Design review of a minibinder against a DinB-like domain-containing protein

The target was a DinB-like domain-containing protein, with this sequence: MKKLTTYALPLIVAMLAFNSSFAQQISPPKGYSHDIGNMVAMLDDIKGRIHRITLNMNQEQVDFLLDDQANRIGAMIMHLAATEKFYQVYTFENREFNEAEEEEWMTGLMLGENAREEFKGKPISYYFEIWDQVRADTKDLLKEKDDKWFDSKRKGTKMNNFWAWFHVMEHQSNHMGQIALIRSRLPQ

The binder, a 65-residue helical minibinder, started as: MSDYKISDEVLEMMAEQMEDEDAERVREIVKEAGGDLYETYKLIVKEYKKKGLNSYGIALLFAYI

Backbone model:
């Protein structure tokens, strides 16, 4: 009794030919203007990459110091959140932190010994929950603006709003490289 | 208290982004603060509050830190 035929080979070849690769793309999410939307997509891509290189760290790894002047990874994530929060206030409200914002964000913003002491003994998810909320607020605020605002020069400065948010993005990318370096030096 | 010292390179990158009068004033402030990040922040905030809501120097400082 002969059961199998050669009919399956053409279907397998067709299925293999249907296996196209998907490339990474940057495109504006729904409801955003073109340049603002691409900035939002880039900010989220970088934050997602920082999350992926840190999400499986145990507490010893999250709290690791390269030396006694270094930043813990939790402090670095708080620094990214605090700096992003500062740029929200700066670009949307044209002001510095008030007293309550200083109390909440200044330790992350300034880093140093106070940050080494404060941002220790917490899981990686603690820091990302804080940064997630800051990012959600960033996205809500940017959604209310357009590319004309983005191109607008900030009064009394050489900077436009696009440059300000480019600096937020490049700062996060710079610290991603520093976090990757710390990860490569973890004891093992 | 901050233990970060603003380097001459960071200071000059900030100054290049500013109008000449503001750049010179920021150099004076960083010198007065002894290069200390937190003291520089406090002095800039105090001075720019008196002049209005221009936080440009602070924004640039945290682009490089």
């Amino acid at each position: 009794m002969k059961k199998l035929t050669t009919y399956a080979l053409p279907l397998i070849v067709a299925m293999l030919a249907f296996n196209s690769s998907f490339a990474q793309q940057i495109s504006p999410p729904k409801g955003y203007s073109h340049d603002i939307g691409n900035m939002v997509a880039m900010l989220d891509d970088i934050k997602g990459r920082i999350h992926r290189i840190t999400l499986n760290m145990n507490q010893e790894q999250v709290d690791f110091l390269l030396d006694d002047q270094a930043n813990r990874i939790g402090a670095m994530i708080m620094h990214l959140a605090a700096t992003e929060k500062f740029y929200q206030v700066y670009t949307f409200e044209n002001r510095e932190f008030n007293e309550a914002e200083e109390e909440e964000w200044m330790t992350g913003l300034m880093l140093g010994e106070n940050a080494r002491e404060e941002f220790k003994g917490k899981p990686i998810s603690y820091y990302f929950e804080i940064w997630d909320q800051v990012r959600a607020d960033t996205k809500d605020l940017l959604k209310e603006k357009d590319d004309k605002w983005f191109d607008s020069k900030r009064k009394g400065t050489k900077m436009n709003n696009f440059w300000a948010w480019f600096h937020v993005m490049e700062h996060q990318s710079n610290h991603m490289g520093q976090i990757a370096l710390i990860r490569s030096r973890l004891p093992q | 208290m901050s233990d970060y010292k603003i380097s001459d390179e960071v200071l000059e990158m900030m100054a290049e982004q500013m109008e000449d009068e503001d750049a010179e004033r920021v150099r004076e402030i960083v010198k007065e603060a002894g290069g200390d990040l937190y003291e520089t922040y406090k002095l800039i905030v105090k001075e720019y509050k008196k002049k209005g809501l221009n936080s440009y120097g602070i924004a640039l400082l945290f682009a490089y830190i």

The target's site combined helical and loop surfaces. It held aromatic residues (F86, Y87, Y90, W163), an aliphatic patch (M106, L109, M110), histidines (H79, H167, H171, H175), the acidic E96 and E102, and a loop carrying T157, K158 and M159. The starting binder met it mainly through its third and fourth helices. Below, residues numbered up to 65 are the binder's, and all higher numbers are the target's.

All structures and outcomes here came from computation, and no affinity was measured. Each design was made from, and compared with, the best one so far, called the reference.

When introduced into the starting binder, E19P+Y64F had no clear effect on predicted binding. E19 had only grazed the target's K158, and Y64, in helix 4, had only grazed H167. Neither replacement kept a stable contact, and the backbone hydrogen bond from M18 to K158 disappeared, apparently at little cost. The reference stayed.

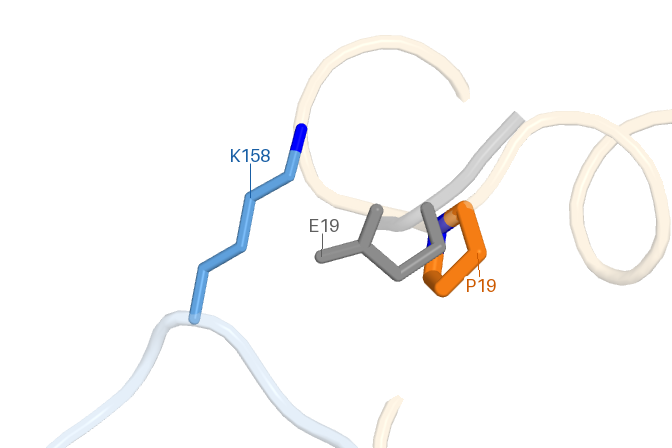
E19P beside the target's K158, with the old side chain gray, the new one orange and target residues blue. The close-ups each come from a single predicted structure, whose polar contacts are dashed; the description keeps to bonds found in a majority of the models.

The L11V+Y48R design's predicted engagement with the target intensified, and it became the reference. Position 11, in helix 1, lay off the interface with either residue. In helix 3, Y48 had hardly reached the target's E96, whereas arginine lay against it, formed a salt bridge and hydrogen-bonded to the backbone of N94. Charge pairing was the likelier source of the gain, though neither change was tested alone.

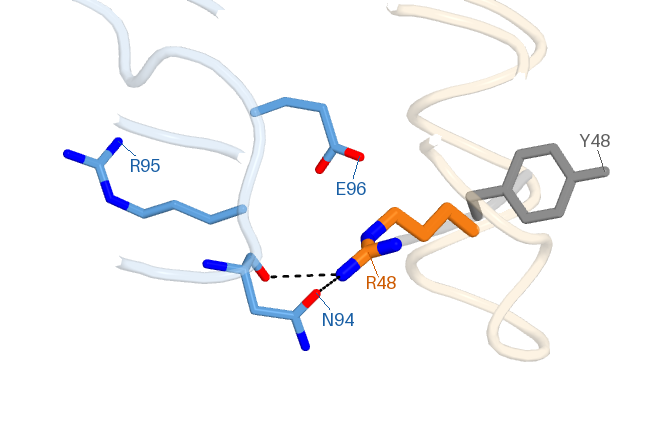
Y48R with the target's N94, R95 and E96.

For Q17V, the computed result was essentially no change from the reference, which was kept. This helix 1 glutamine had brushed the target's K158 and M159, and valine rested on W163 instead. Elsewhere I65 left H79, so gains and losses may have offset each other.

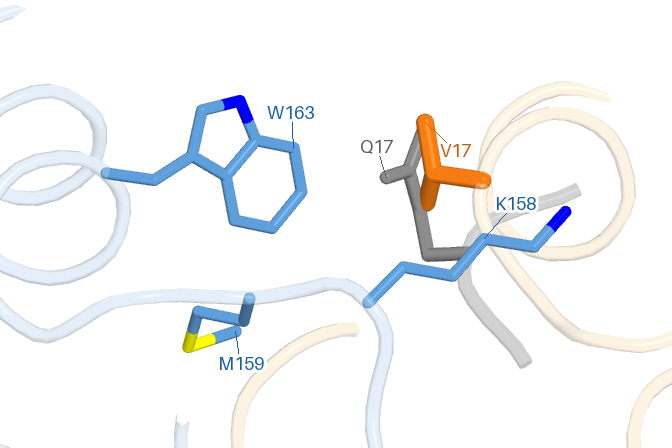
Q17V with the target's K158, M159 and W163.

There was reason to expect that S55P+Y56V made binding neither stronger nor weaker, and it was not adopted. In the loop before helix 4, proline kept serine's contact with the target's Y90 and added N94. Valine lost the backbone hydrogen bond from position 56 to Y90 but still touched Y90, T157 and M159. A smaller nonpolar side chain seemed sufficient in this pose.

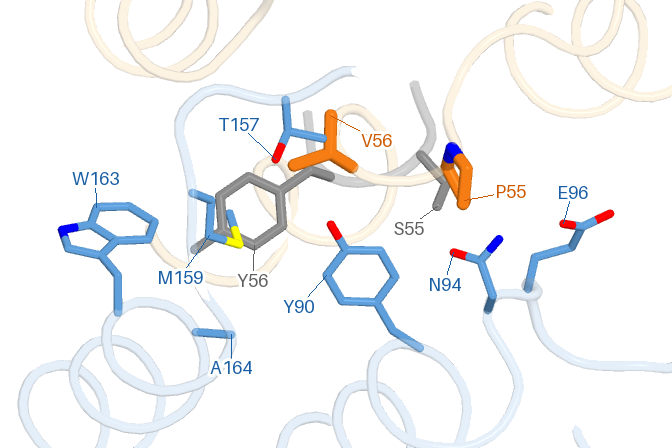
S55P+Y56V with target residues including Y90, N94, T157 and M159.

With F62M, the binder was predicted to bind about as strongly as the reference, which again stood. F62, in helix 4, had spanned the target's F86, L109 and M110 and made a backbone hydrogen bond to H171. Methionine retained only L109, and the contacts did not explain why this cost so little.

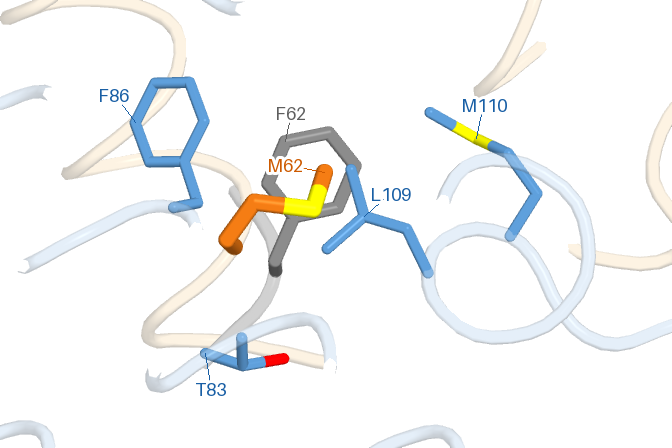
F62M with the target's T83, F86, L109 and M110.

Introducing Y56F+F62I left modelled binding about the same, and the pair was set aside. F56 covered the target's Y90, T157 and M159 as tyrosine had, without the backbone hydrogen bond to Y90. I62 held F86 and L109 but gave up M110 and the bond to H171. Both side chains remained hydrophobic, which may have preserved enough packing.

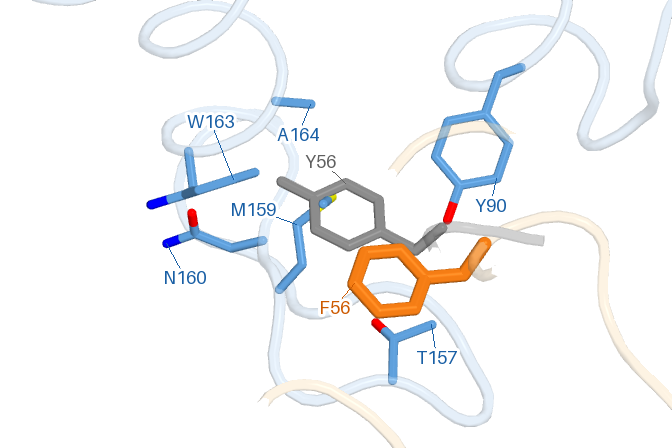
Y56F with target residues including Y90, T157 and M159.

The Y41I design's engagement with the target was predicted to fade, so the reference held. From helix 3, Y41 had lain across the target's F86, M106 and M110. The isoleucine variant could not be placed reliably, leaving no new contacts to read. A shorter, branched side chain plausibly could not cover the same surface as the ring.

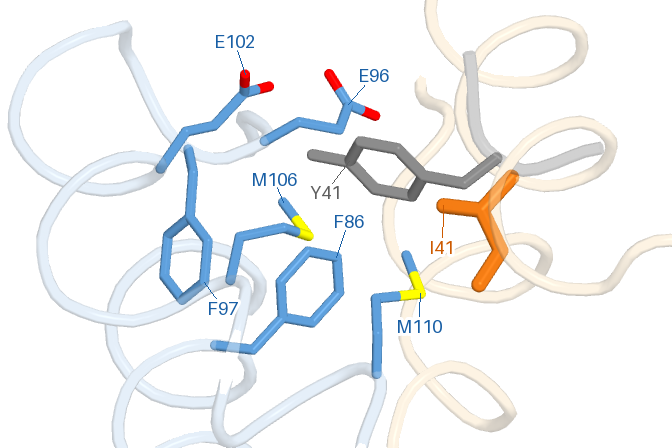
Y41I laid onto the earlier design's pose, with target residues including F86, E102, M106 and M110.

D20P+I58L gave a large predicted improvement and became the reference. Position 20, in helix 2, stayed away from the target, and L58, in helix 4, touched F86 and E96 just as isoleucine had. The pose shifted, however: Y56 hydrogen-bonded to the backbone of K158, the F62 backbone bonded to H167, and S55 reached R95, while R48 lost its contacts with E96 and N94. Proline might have stiffened its helix's start, or leucine might have suited helix 4 better, but their effects were not separated.

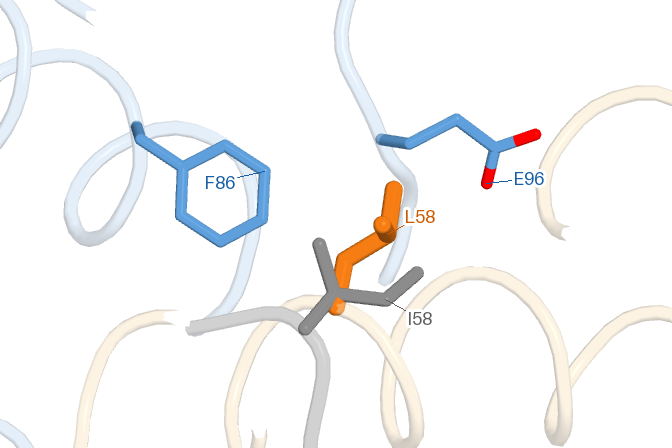
I58L with the target's F86 and E96.

There was reason to expect that Y38F weakened binding, and it was dropped. Both rings at this helix 3 position lay against the target's M106 and M110, and R48 even regained its salt bridge to E96. The contacts did not account for the cost of removing the hydroxyl.

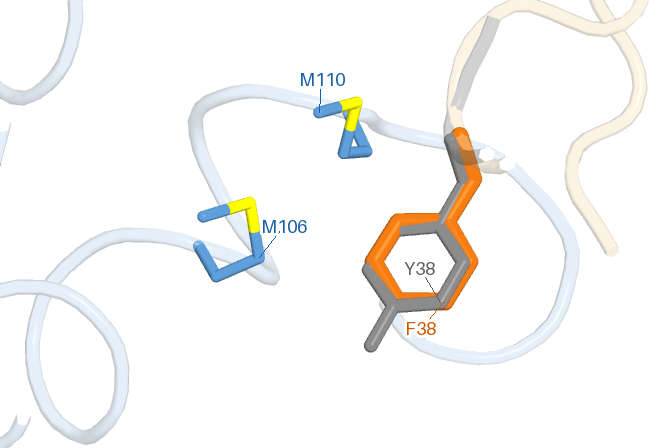
Y38F with the target's M106 and M110.

With Y56F+L58I, the binder was predicted to bind far more weakly than the reference and was not kept. Y56 had touched the target's T157 and M159 and bonded to the K158 backbone. Phenylalanine, lacking the hydroxyl, had no lasting contact in the shifted pose, while I58 still met F86 and E96. Y56F had been tolerated in an earlier pair, so either the hydroxyl mattered more in the newer pose or reverting position 58 undid the fit.

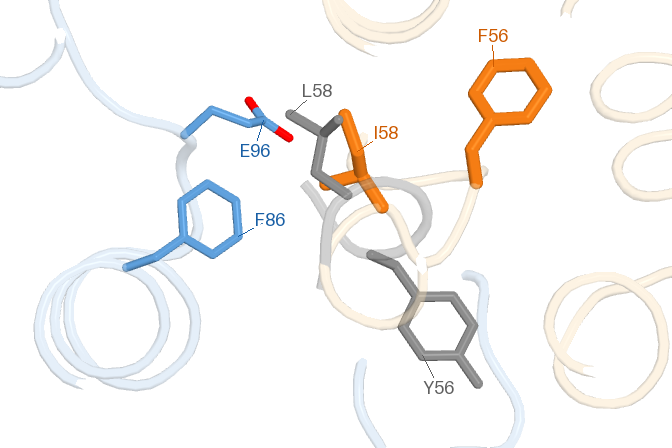
Y56F+L58I, with the old binder laid onto the new pose and the target's F86 and E96 drawn.

When introduced together, S55P+A59G greatly impaired predicted binding, and the reference remained. P55 kept the target's Y90 and exchanged R95 for N94. In helix 4, G59 preserved the backbone hydrogen bond to Y87 but lost alanine's contacts with Y90 and M159. The pose moved, and Y41 and Y56 lost their bonds to E102 and K158. Glycine removes a methyl group and tends to loosen helices, making it a plausible cause, although proline could have contributed.

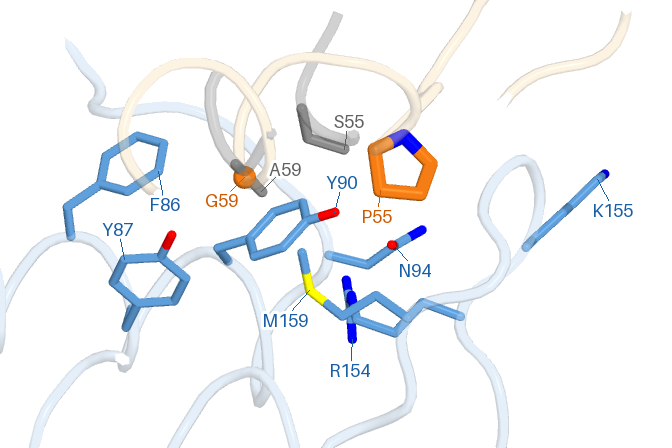
S55P+A59G with target residues including Y87, Y90, N94 and M159.

The S55H+Y56S design's modelled engagement fell sharply, and it was discarded. H55 touched the target's Y90 and N94 and gained a hydrogen bond to E96. S56 reached only T157, losing M159 and the K158 backbone bond, and the pose shifted. Serine was probably too small and polar to cover the loop, though this change was not isolated.

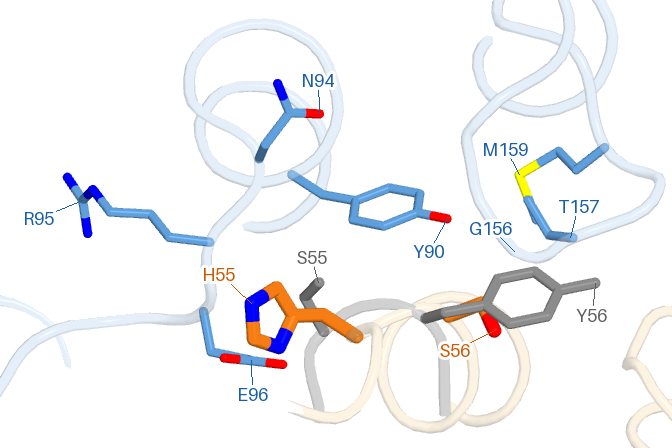
S55H+Y56S with target residues including Y90, E96, T157 and M159.

F62L was a predicted regression from the reference, which was retained. Leucine kept the target's F86 and L109 but lost Y87 and the backbone hydrogen bond to H167. The bonds from Y41 to E102 and Y56 to K158 also went. Since methionine and isoleucine had been tolerated earlier, the preference for the ring may have been specific to this pose, or leucine's shape may have fitted poorly.

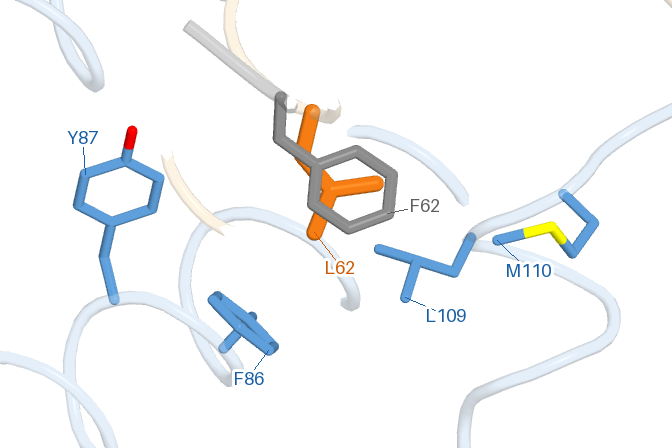
F62L with the target's F86, Y87, L109 and M110.

There was reason to expect that Y41F+A63F made binding much weaker, and it went no further. Y41 had hydrogen-bonded to the target's E102 while touching M106 and M110. A63, in helix 4, had sat against W163 and H167 with its backbone bonded to Y87. No trustworthy pose emerged for the variant. Losing the hydroxyl, crowding a ring into alanine's space, or both could have been responsible.

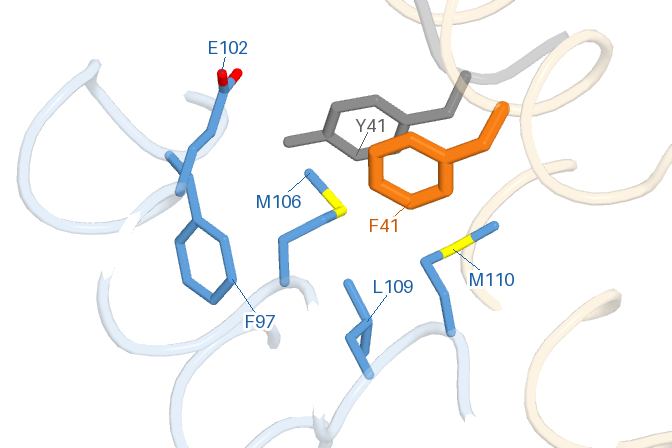
Y41F with the target's F97, E102, M106, L109 and M110.

With V45I+N54E, the binder was computed to bind more weakly, so the reference stayed. V45, in helix 3, and N54, in the following loop, had both only skimmed the target's E96. Both replacements pressed against it, and E54 brought its own negative charge close. Repulsion probably outweighed any extra packing, although V45I was not tested alone.

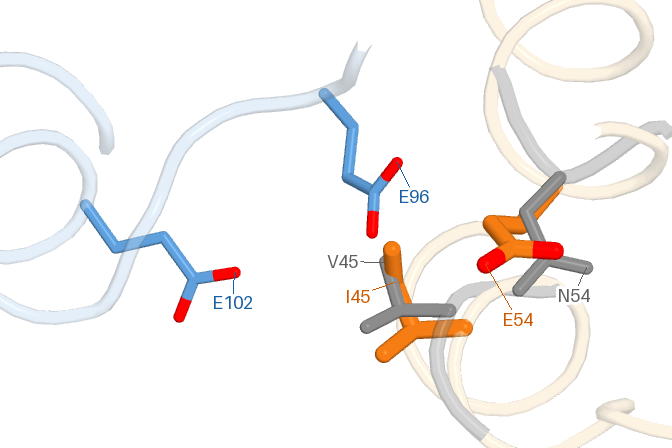
V45I+N54E with the target's E96 and E102.

Introducing L58G impaired predicted binding, and leucine was kept. Glycine scarcely reached the target's F86 and E96, which leucine had covered. Y41 and V45 picked up those contacts, but the bonds from Y41 to E102 and Y56 to K158 were lost. Reduced nonpolar bulk and a more flexible helix were both reasonable explanations.

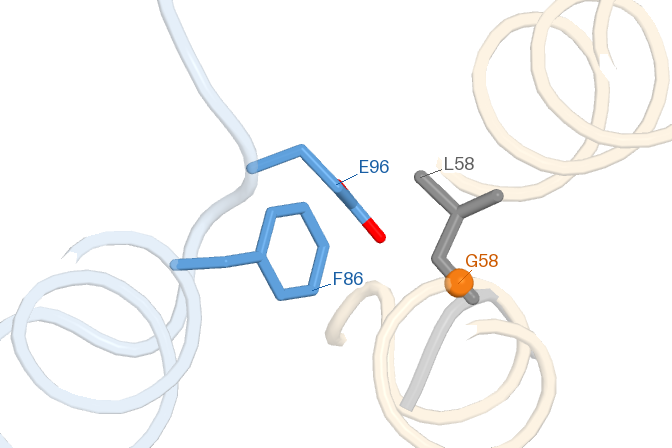
L58G with the target's F86 and E96.

The G57V design's predicted engagement strengthened, and it became the reference. Neither residue at this helix 4 position made a persistent contact with the target. The pose nevertheless shifted: R48 recovered its salt bridge to E96, L60 met W163 and F62 met M110, while S55 left Y90 and R95 and E16 lost its bond to K158. The benefit was presumably indirect, perhaps from valine steadying the helix or its seating within the binder.

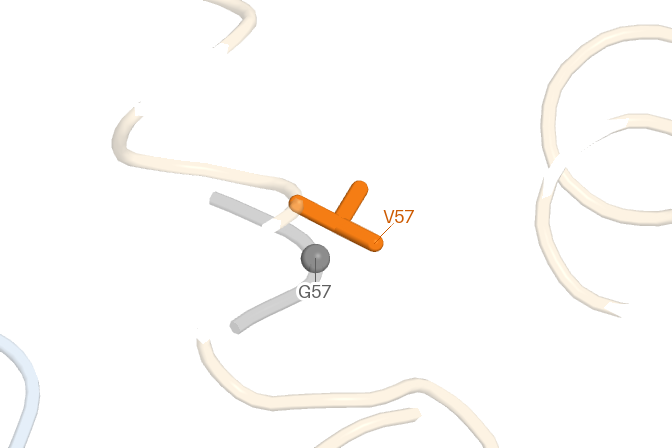
G57V, with no target residue close enough to be drawn.

The best design overall carried L11V+D20P+Y48R+G57V+I58L. It was predicted to bind far better than the start, with a confidently modelled interface, and its sequence was: MSDYKISDEVVEMMAEQMEPEDAERVREIVKEAGGDLYETYKLIVKERKKKGLNSYVLALLFAYI

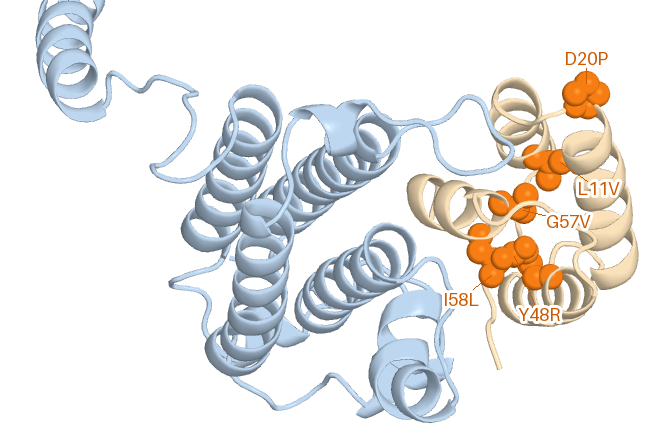
The final complex, with the target pale blue, the binder pale orange and side chains that differ from the start as orange spheres.

The predictions favored a largely hydrophobic interface carried by binder helices 3 and 4. In helix 3, they favored tyrosine at 41, covering the target's M106 and M110 and bonding to E102, and tyrosine at 38 beside M110. In helix 4, they favored leucine at 58 against F86 and phenylalanine at 62 across F86, L109 and M110, although 62 accepted other hydrophobic residues in the earlier pose. Tyrosine was the safest choice at 56 over T157 and M159, as was alanine at 59 against Y87 and Y90 and at 63 against H167, with that evidence coming from paired changes. Arginine at 48 suited E96, but its salt bridge was neither required for a gain nor enough to prevent a loss.

The predictions disfavored glycine at 57 and 58, and also designs that contained glycine at 59, serine at 56, a bulky ring at 63, an acid near E96 or any tested replacement for Y41. Valine at 57 was favored without touching the target, so the positions supporting helix 4 deserved attention alongside those on its binding face.